A helical minibinder against a Streptomyces acyl carrier protein

The binder covered a mostly helical stretch of an acyl carrier protein from an unclassified Streptomyces, where exposed leucine, valine and isoleucine side chains lay among acidic ones. It had 63 residues and met this surface with two helices. All structures and binding effects described here were computed, not measured.

Target sequence: MDSMRIDTDRATRRALIRDVAVAIFSAEPAAVEAATDFEKDLDVDSLLAVEFVVELESVLGVPLHVDQIPALMAGLDGAYDTVAETAGW

Starting binder: SLEDLEEIARIIRIAPNFISRFIKKVRRKSKGEDEEAVERYIERRVSRTIRLFADRIRREFFN

Modelled complex:
Amino acid sequence: MDSMRIDTDRATRRALIRDVAVAIFSAEPAAVEAATDFEKDLDVDSLLAVEFVVELESVLGVPLHVDQIPALMAGLDGAYDTVAETAGW
Amino acid sequence: SLEDLEEIARIIRIAPNFISRFIKKVRRKSKGEDEEAVERYIERRVSRTIRLFADRIRREFFN
């Protein structure tokens, strides 16, 4: 029971991060899911990276910092882990 | 609140570095292309980012 709620929360939060990446990077959802390095795989530049951080803060309500950009660019799972670590999920 | 102002000030202080990195990368990757078109692209992209920050700051203070 608790395992099902935790899995649902992770899936929902991960989907929110993916949707932000899709919108900000102008990338296909499948490409976001497959990327292991947003900067290399999706050609994310420094402006898109800053926009991504700002939008993530807004959508998730989690205080993020631009110093976390390298970790946030490490694919969707890396971005999730970074946000979860900051938020205490 | 003071904490919100400090975070906004930090973003403003850091953002110019990211803008500078972007401009340098675009100019490097676009050598040999139409320079006027490259400059318009840079202006468009940087202006969009600045507008996003301004809108965020406006929402924080004016709702």

Each mutant was made from, and compared with, the baseline, meaning the best design up to that point. Edits were always to the binder.

The first mutant, with asparagine in place of Ile19 and isoleucine in place of Val46, was predicted to lose affinity. Ile19, on the first helix, had rested against the target's Leu47, which Val46 on the second helix only grazed. The mutant could not be placed reliably, but a polar asparagine was probably a poor neighbor for that leucine.

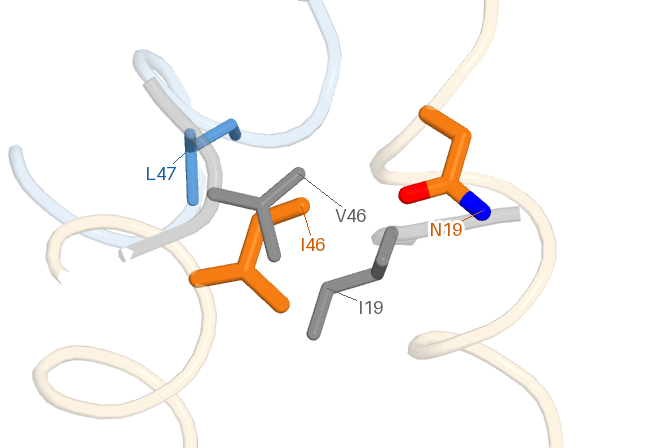
Asparagine in place of Ile19 and isoleucine in place of Val46 near the target's Leu47, with old side chains gray, new ones orange and target residues blue. In every panel, a dashed line is a polar contact in that particular model; the text counts only contacts that most of the models share.

Aspartate in place of Glu7, asparagine in place of Phe22 and proline in place of Arg45 lowered predicted affinity. Glu7 had sat near a like charge, the target's Glu57. Phe22 had covered the target's Asp45 and Leu47, and Arg45 had formed a salt bridge with that aspartate. No dependable pose emerged; losing the ring, losing the charge or straining the second helix with proline could each have contributed.

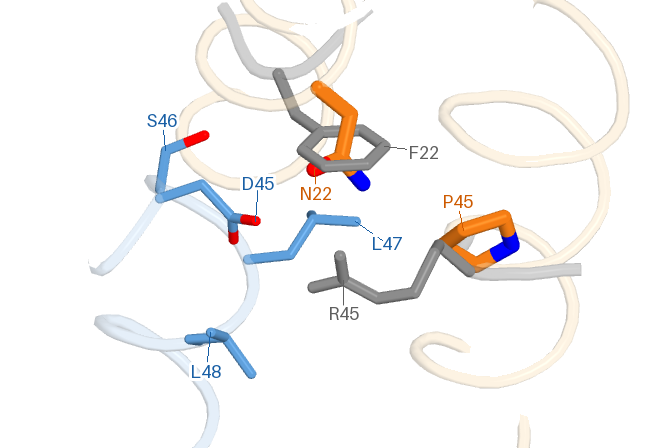
Asparagine at 22 and proline at 45, overlaid on the baseline pose by the target's Asp45, Ser46, Leu47 and Leu48.

Leucine in place of Phe18, histidine in place of Lys25 and lysine in place of Arg48 were predicted to be harmless, though no improvement. Leucine kept the backbone hydrogen bond to the target's Ser46 but no longer reached its Val50, Val66 or Ile69. Histidine gave up a salt bridge to the target's Asp43, while lysine preserved one to its Glu51. The contacts did not explain why these losses cost so little, and the baseline stayed.

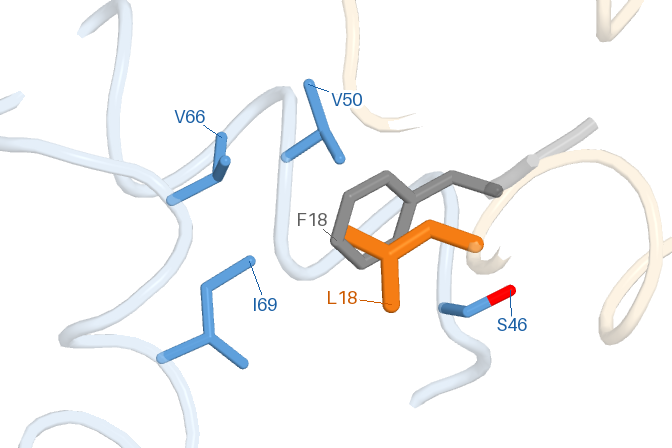
Leucine in place of Phe18, with the target's Ser46, Val50, Val66 and Ile69.

With tyrosine in place of Phe18 and lysine in place of Arg56, predicted affinity increased greatly. Tyrosine kept the ring against the target's Ser46, Val50 and Ile69 and added a hydrogen bond to the backbone of its Val66. On the second helix, lysine retained arginine's contact with the target's Val54 and salt bridge to Glu57, and now also lay against that glutamate. Either edit could have driven the gain, and both entered the baseline.

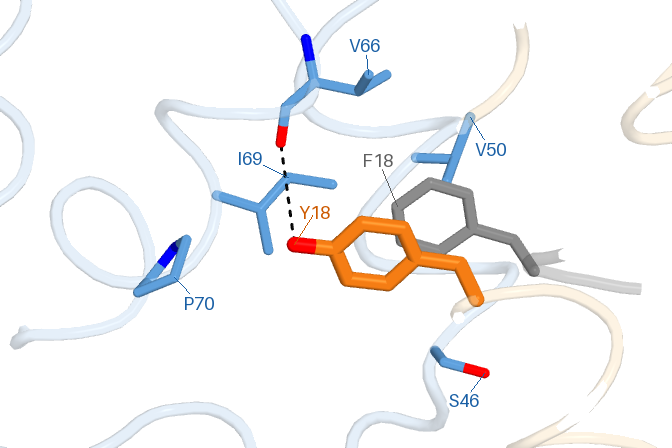
Tyrosine in place of Phe18 among the target's Ser46, Val50, Val66, Ile69 and Pro70.

A large predicted loss followed from histidine in place of Arg45 and glutamine in place of Glu60, both on the second helix. Glutamine removed a negative charge near the target's Glu57, which looked sensible, but a short, mostly neutral histidine was unlikely to sustain the salt bridge to its Asp45. The mutant's position on the target remained uncertain.

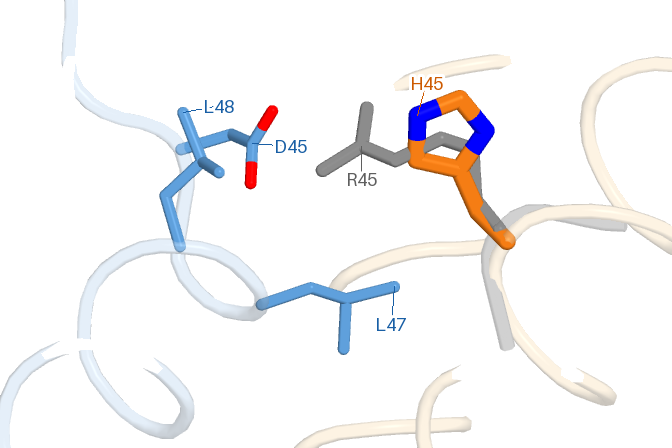
Histidine in place of Arg45, overlaid on the baseline pose near the target's Asp45, Leu47 and Leu48.

Lysine in place of Tyr18, glutamine in place of Arg45 and leucine in place of Glu60 were predicted to be very harmful. There was again no trustworthy pose. Besides neutralizing both second-helix positions, the edits put a charge where a ring had met the target's Val50 and Ile69, probably a costly place to bury one.

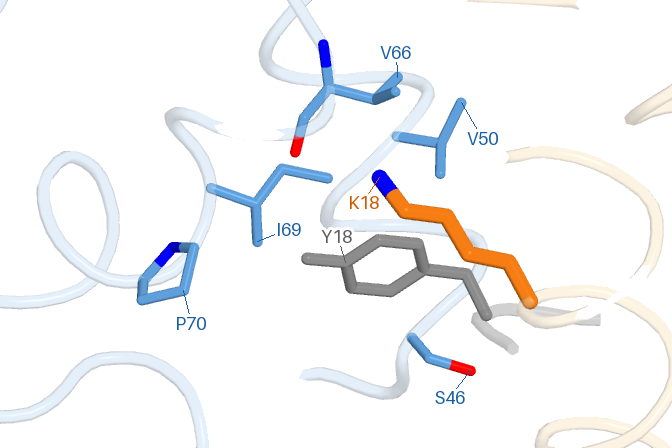
Lysine in place of Tyr18, overlaid on the baseline pose among the target's Ser46, Val50, Val66 and Ile69.

Alanine in place of Ile11, asparagine in place of Ala15 and lysine in place of Leu52 brought a predicted gain. Position 11 had no lasting contact before or after, and position 15 only brushed the target. Leu52 had leaned on the target's Glu51; lysine did so too and added a salt bridge, a plausible source of the gain. Tyr18 also settled against the target's Val66. All three edits were carried forward.

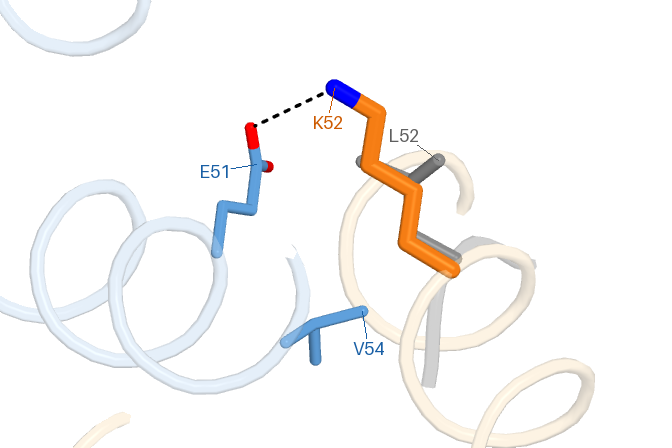
Lysine in place of Leu52 beside the target's Glu51 and Val54.

Predicted affinity decreased sharply with tyrosine in place of Lys29 and lysine in place of Thr49. Lys29 had hardly reached the target's Asp43, whereas Thr49 had nestled against its Leu47 and Val50 and hydrogen-bonded to Glu51. A long, charged side chain may not have fitted there, though no reliable pose was available to show it.

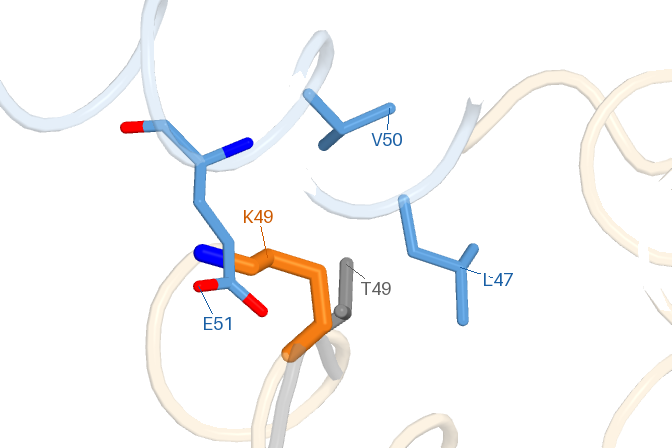
Lysine in place of Thr49, overlaid on the baseline pose with the target's Leu47, Val50 and Glu51.

Alanine in place of both Asn15 and Pro16 was predicted to be helpful. Neither position gripped the target, but alanine suits a helix better than either residue, so the first helix may have become more regular. Glu7 and Arg10 gained hydrogen bonds to the target's His65, and Arg10 a salt bridge to its Asp67. Tyr18 lost its hold on the target's Val66, and Lys25 its bridge to Asp43, so neither seemed essential. This became the baseline.

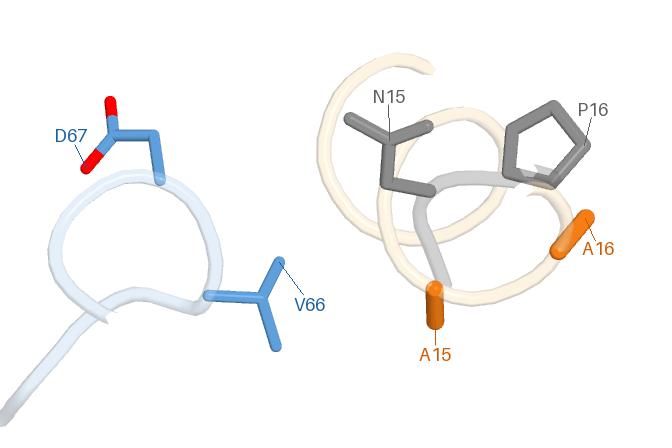
Alanine in place of Asn15 and Pro16 near the target's Val66 and Asp67.

Tyrosine in place of Phe22 and glutamine in place of Arg45 produced a steep predicted loss. Both original residues had contacted the target's Asp45 and Leu47, and glutamine could not supply arginine's charge. With the pose unresolved, the blame could not be divided.

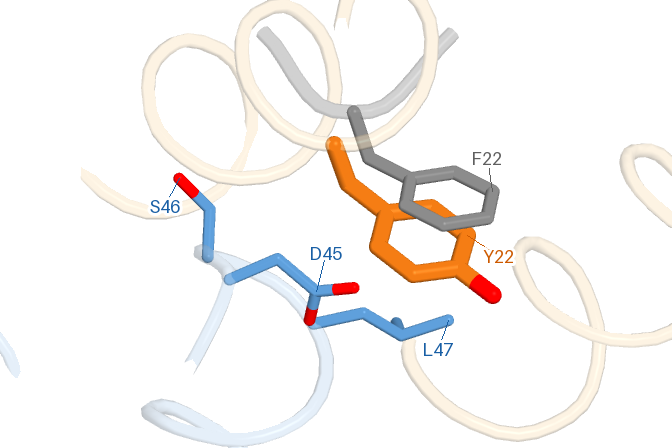
Tyrosine in place of Phe22 beside the target's Asp45, Ser46 and Leu47.

Tyrosine in place of Phe22, now with arginine in place of Lys52, was predicted to be harmful. Tyrosine kept phenylalanine's contacts, and arginine bridged to the target's Glu55 as well as Glu51. However, Ile19 slipped off the target's Leu47 and Phe53 off its Val50, suggesting that extra charge pairing did not make up for looser hydrophobic packing.

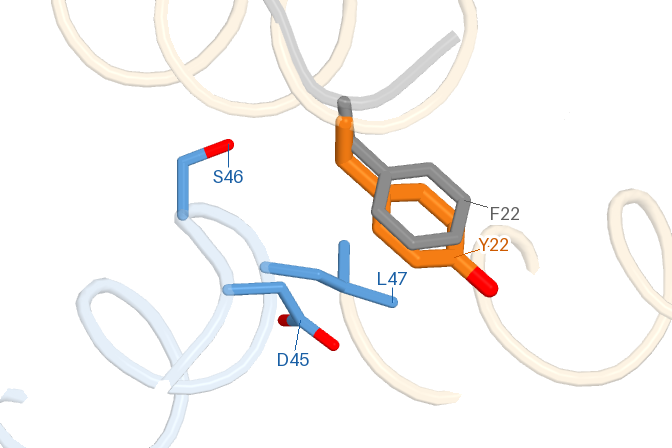
Tyrosine in place of Phe22, with the target's Asp45, Ser46 and Leu47.

Asparagine in place of Tyr18, proline in place of Arg21 and methionine in place of Arg48 decreased predicted affinity. Asparagine added a hydrogen bond to the target's Ser46 but fell short of its Ile69. The arginines' salt bridges to the target's Glu39 and Glu51 disappeared, and proline may have distorted the first helix. New bridges from Lys25 and Lys29 to the target's Asp43 apparently could not compensate.

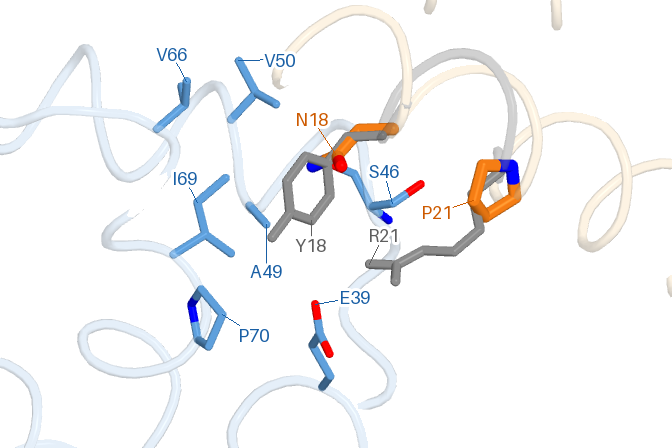
Asparagine in place of Tyr18 and proline in place of Arg21 near the target's Glu39, Ser46, Val50 and Ile69.

Glycine in place of Phe22 and glutamine in place of Arg45 were predicted to be severely harmful. The backbone hydrogen bond from position 22 to the target's Ser46 survived, but the ring's cover over its Asp45 and Leu47 vanished, along with arginine's salt bridge. Lys25 picked up contacts nearby, evidently too little to replace them.

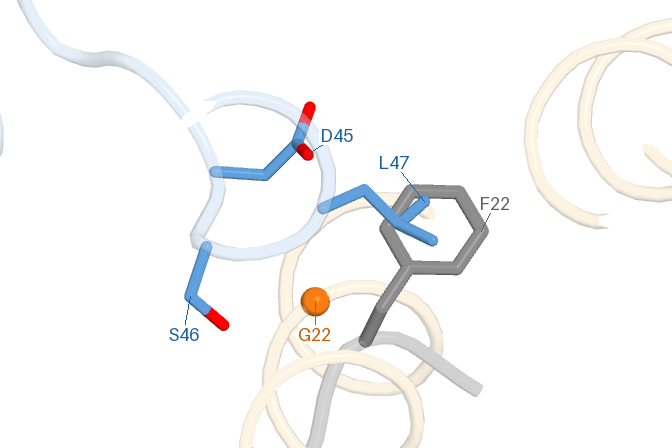
Glycine in place of Phe22 by the target's Asp45, Ser46 and Leu47.

Glutamate in place of Tyr18, alanine in place of Ile19 and tyrosine in place of Phe22 gave a large predicted loss. No convincing pose was found. Glutamate brought negative charge to a hydrophobic patch on an acidic protein, and alanine was probably too short to reach the target's Leu47.

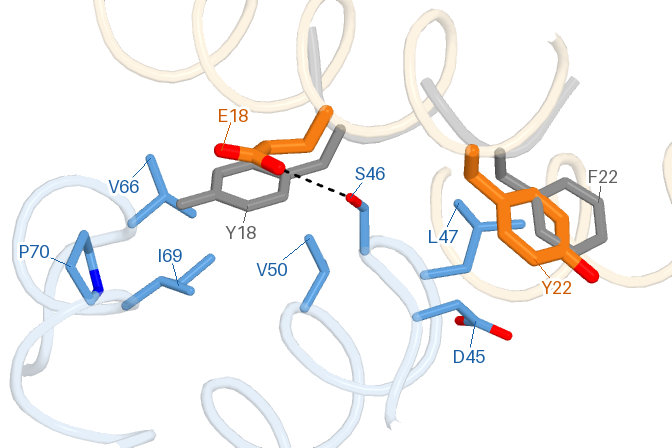
Glutamate in place of Tyr18 and tyrosine in place of Phe22, with the target's Asp45, Leu47, Val50 and Ile69.

Predicted affinity fell steeply with tryptophan in place of Phe22 and alanine in place of Arg45. The bigger ring kept the old contacts, and Lys25 took over the salt bridge to the target's Asp45. Yet alanine scarcely reached the target's Leu47, and Phe53 left its Val50. Pairing that aspartate from elsewhere did not appear to be enough.

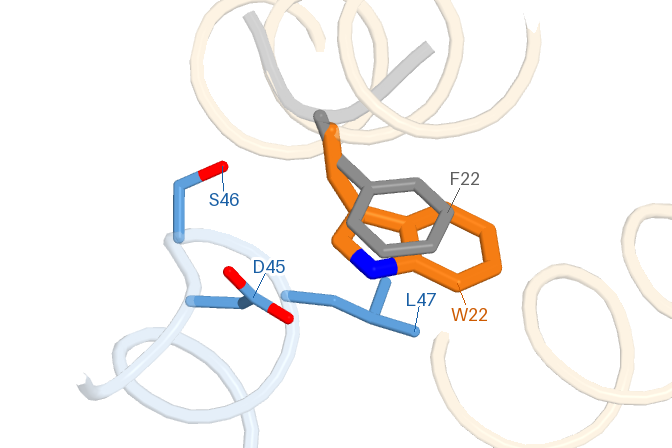
Tryptophan in place of Phe22 against the target's Asp45, Ser46 and Leu47.

Histidine in place of Ile14 and tryptophan in place of Arg59 led to a predicted loss. Histidine still lay on the target's Val66 and Asp67, though a polar ring may suit valine less well. Tryptophan lost arginine's faint contact with the target's Val54 and Glu57. Arg10 also let go of the target's His65, and Phe53 of its Val50.

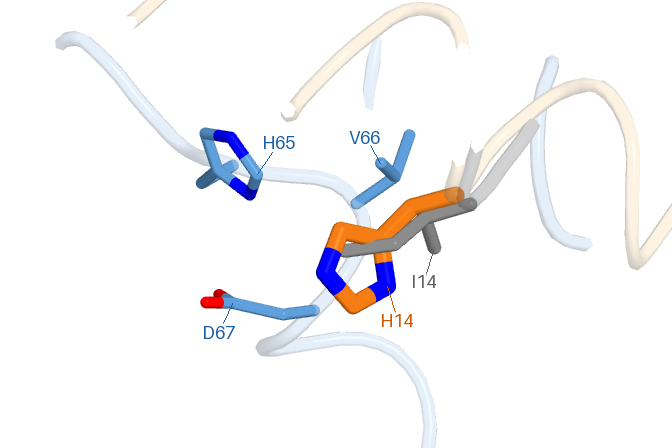
Histidine in place of Ile14 beside the target's His65, Val66 and Asp67.

The best design was the ninth mutant, which had a confidently modelled interface and much higher predicted affinity than the start. It carried alanine in place of Ile11 and Pro16, tyrosine in place of Phe18, and lysine in place of Leu52 and Arg56, with position 15 back to alanine.

Final binder: SLEDLEEIARAIRIAANYISRFIKKVRRKSKGEDEEAVERYIERRVSRTIRKFADKIRREFFN

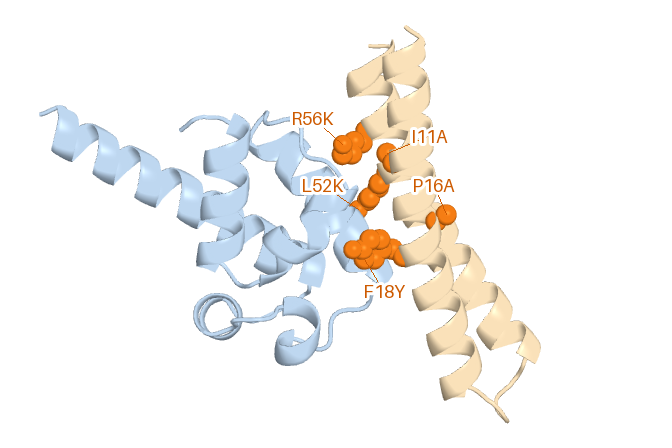
The final complex, with the target pale blue, the binder pale orange and side chains that differ from the start as orange spheres.

Because edits always came in groups, the lessons about single positions were inferences. The predictions favored hydrophobic cover for the target's Leu47, Val50, Val66 and Ile69, supplied by the binder's Ile14, Tyr18, Ile19, Phe22 and Phe53, with a small Thr49 tucked beside them. Leucine was tolerated at 18, but mutants with asparagine or a charge there lost predicted affinity, as did every mutant that replaced Phe22 or Arg45.

Around that center, the predictions favored positive side chains facing the target's acids: Arg10 for Asp67, Arg21 for Glu39, Arg45 for Asp45, Arg48 and Lys52 for Glu51, and Lys56 for Glu57. They argued against proline within the contacting helices, charges in the hydrophobic center, and new salt bridges gained at the expense of packing on the target's Leu47 and Val50.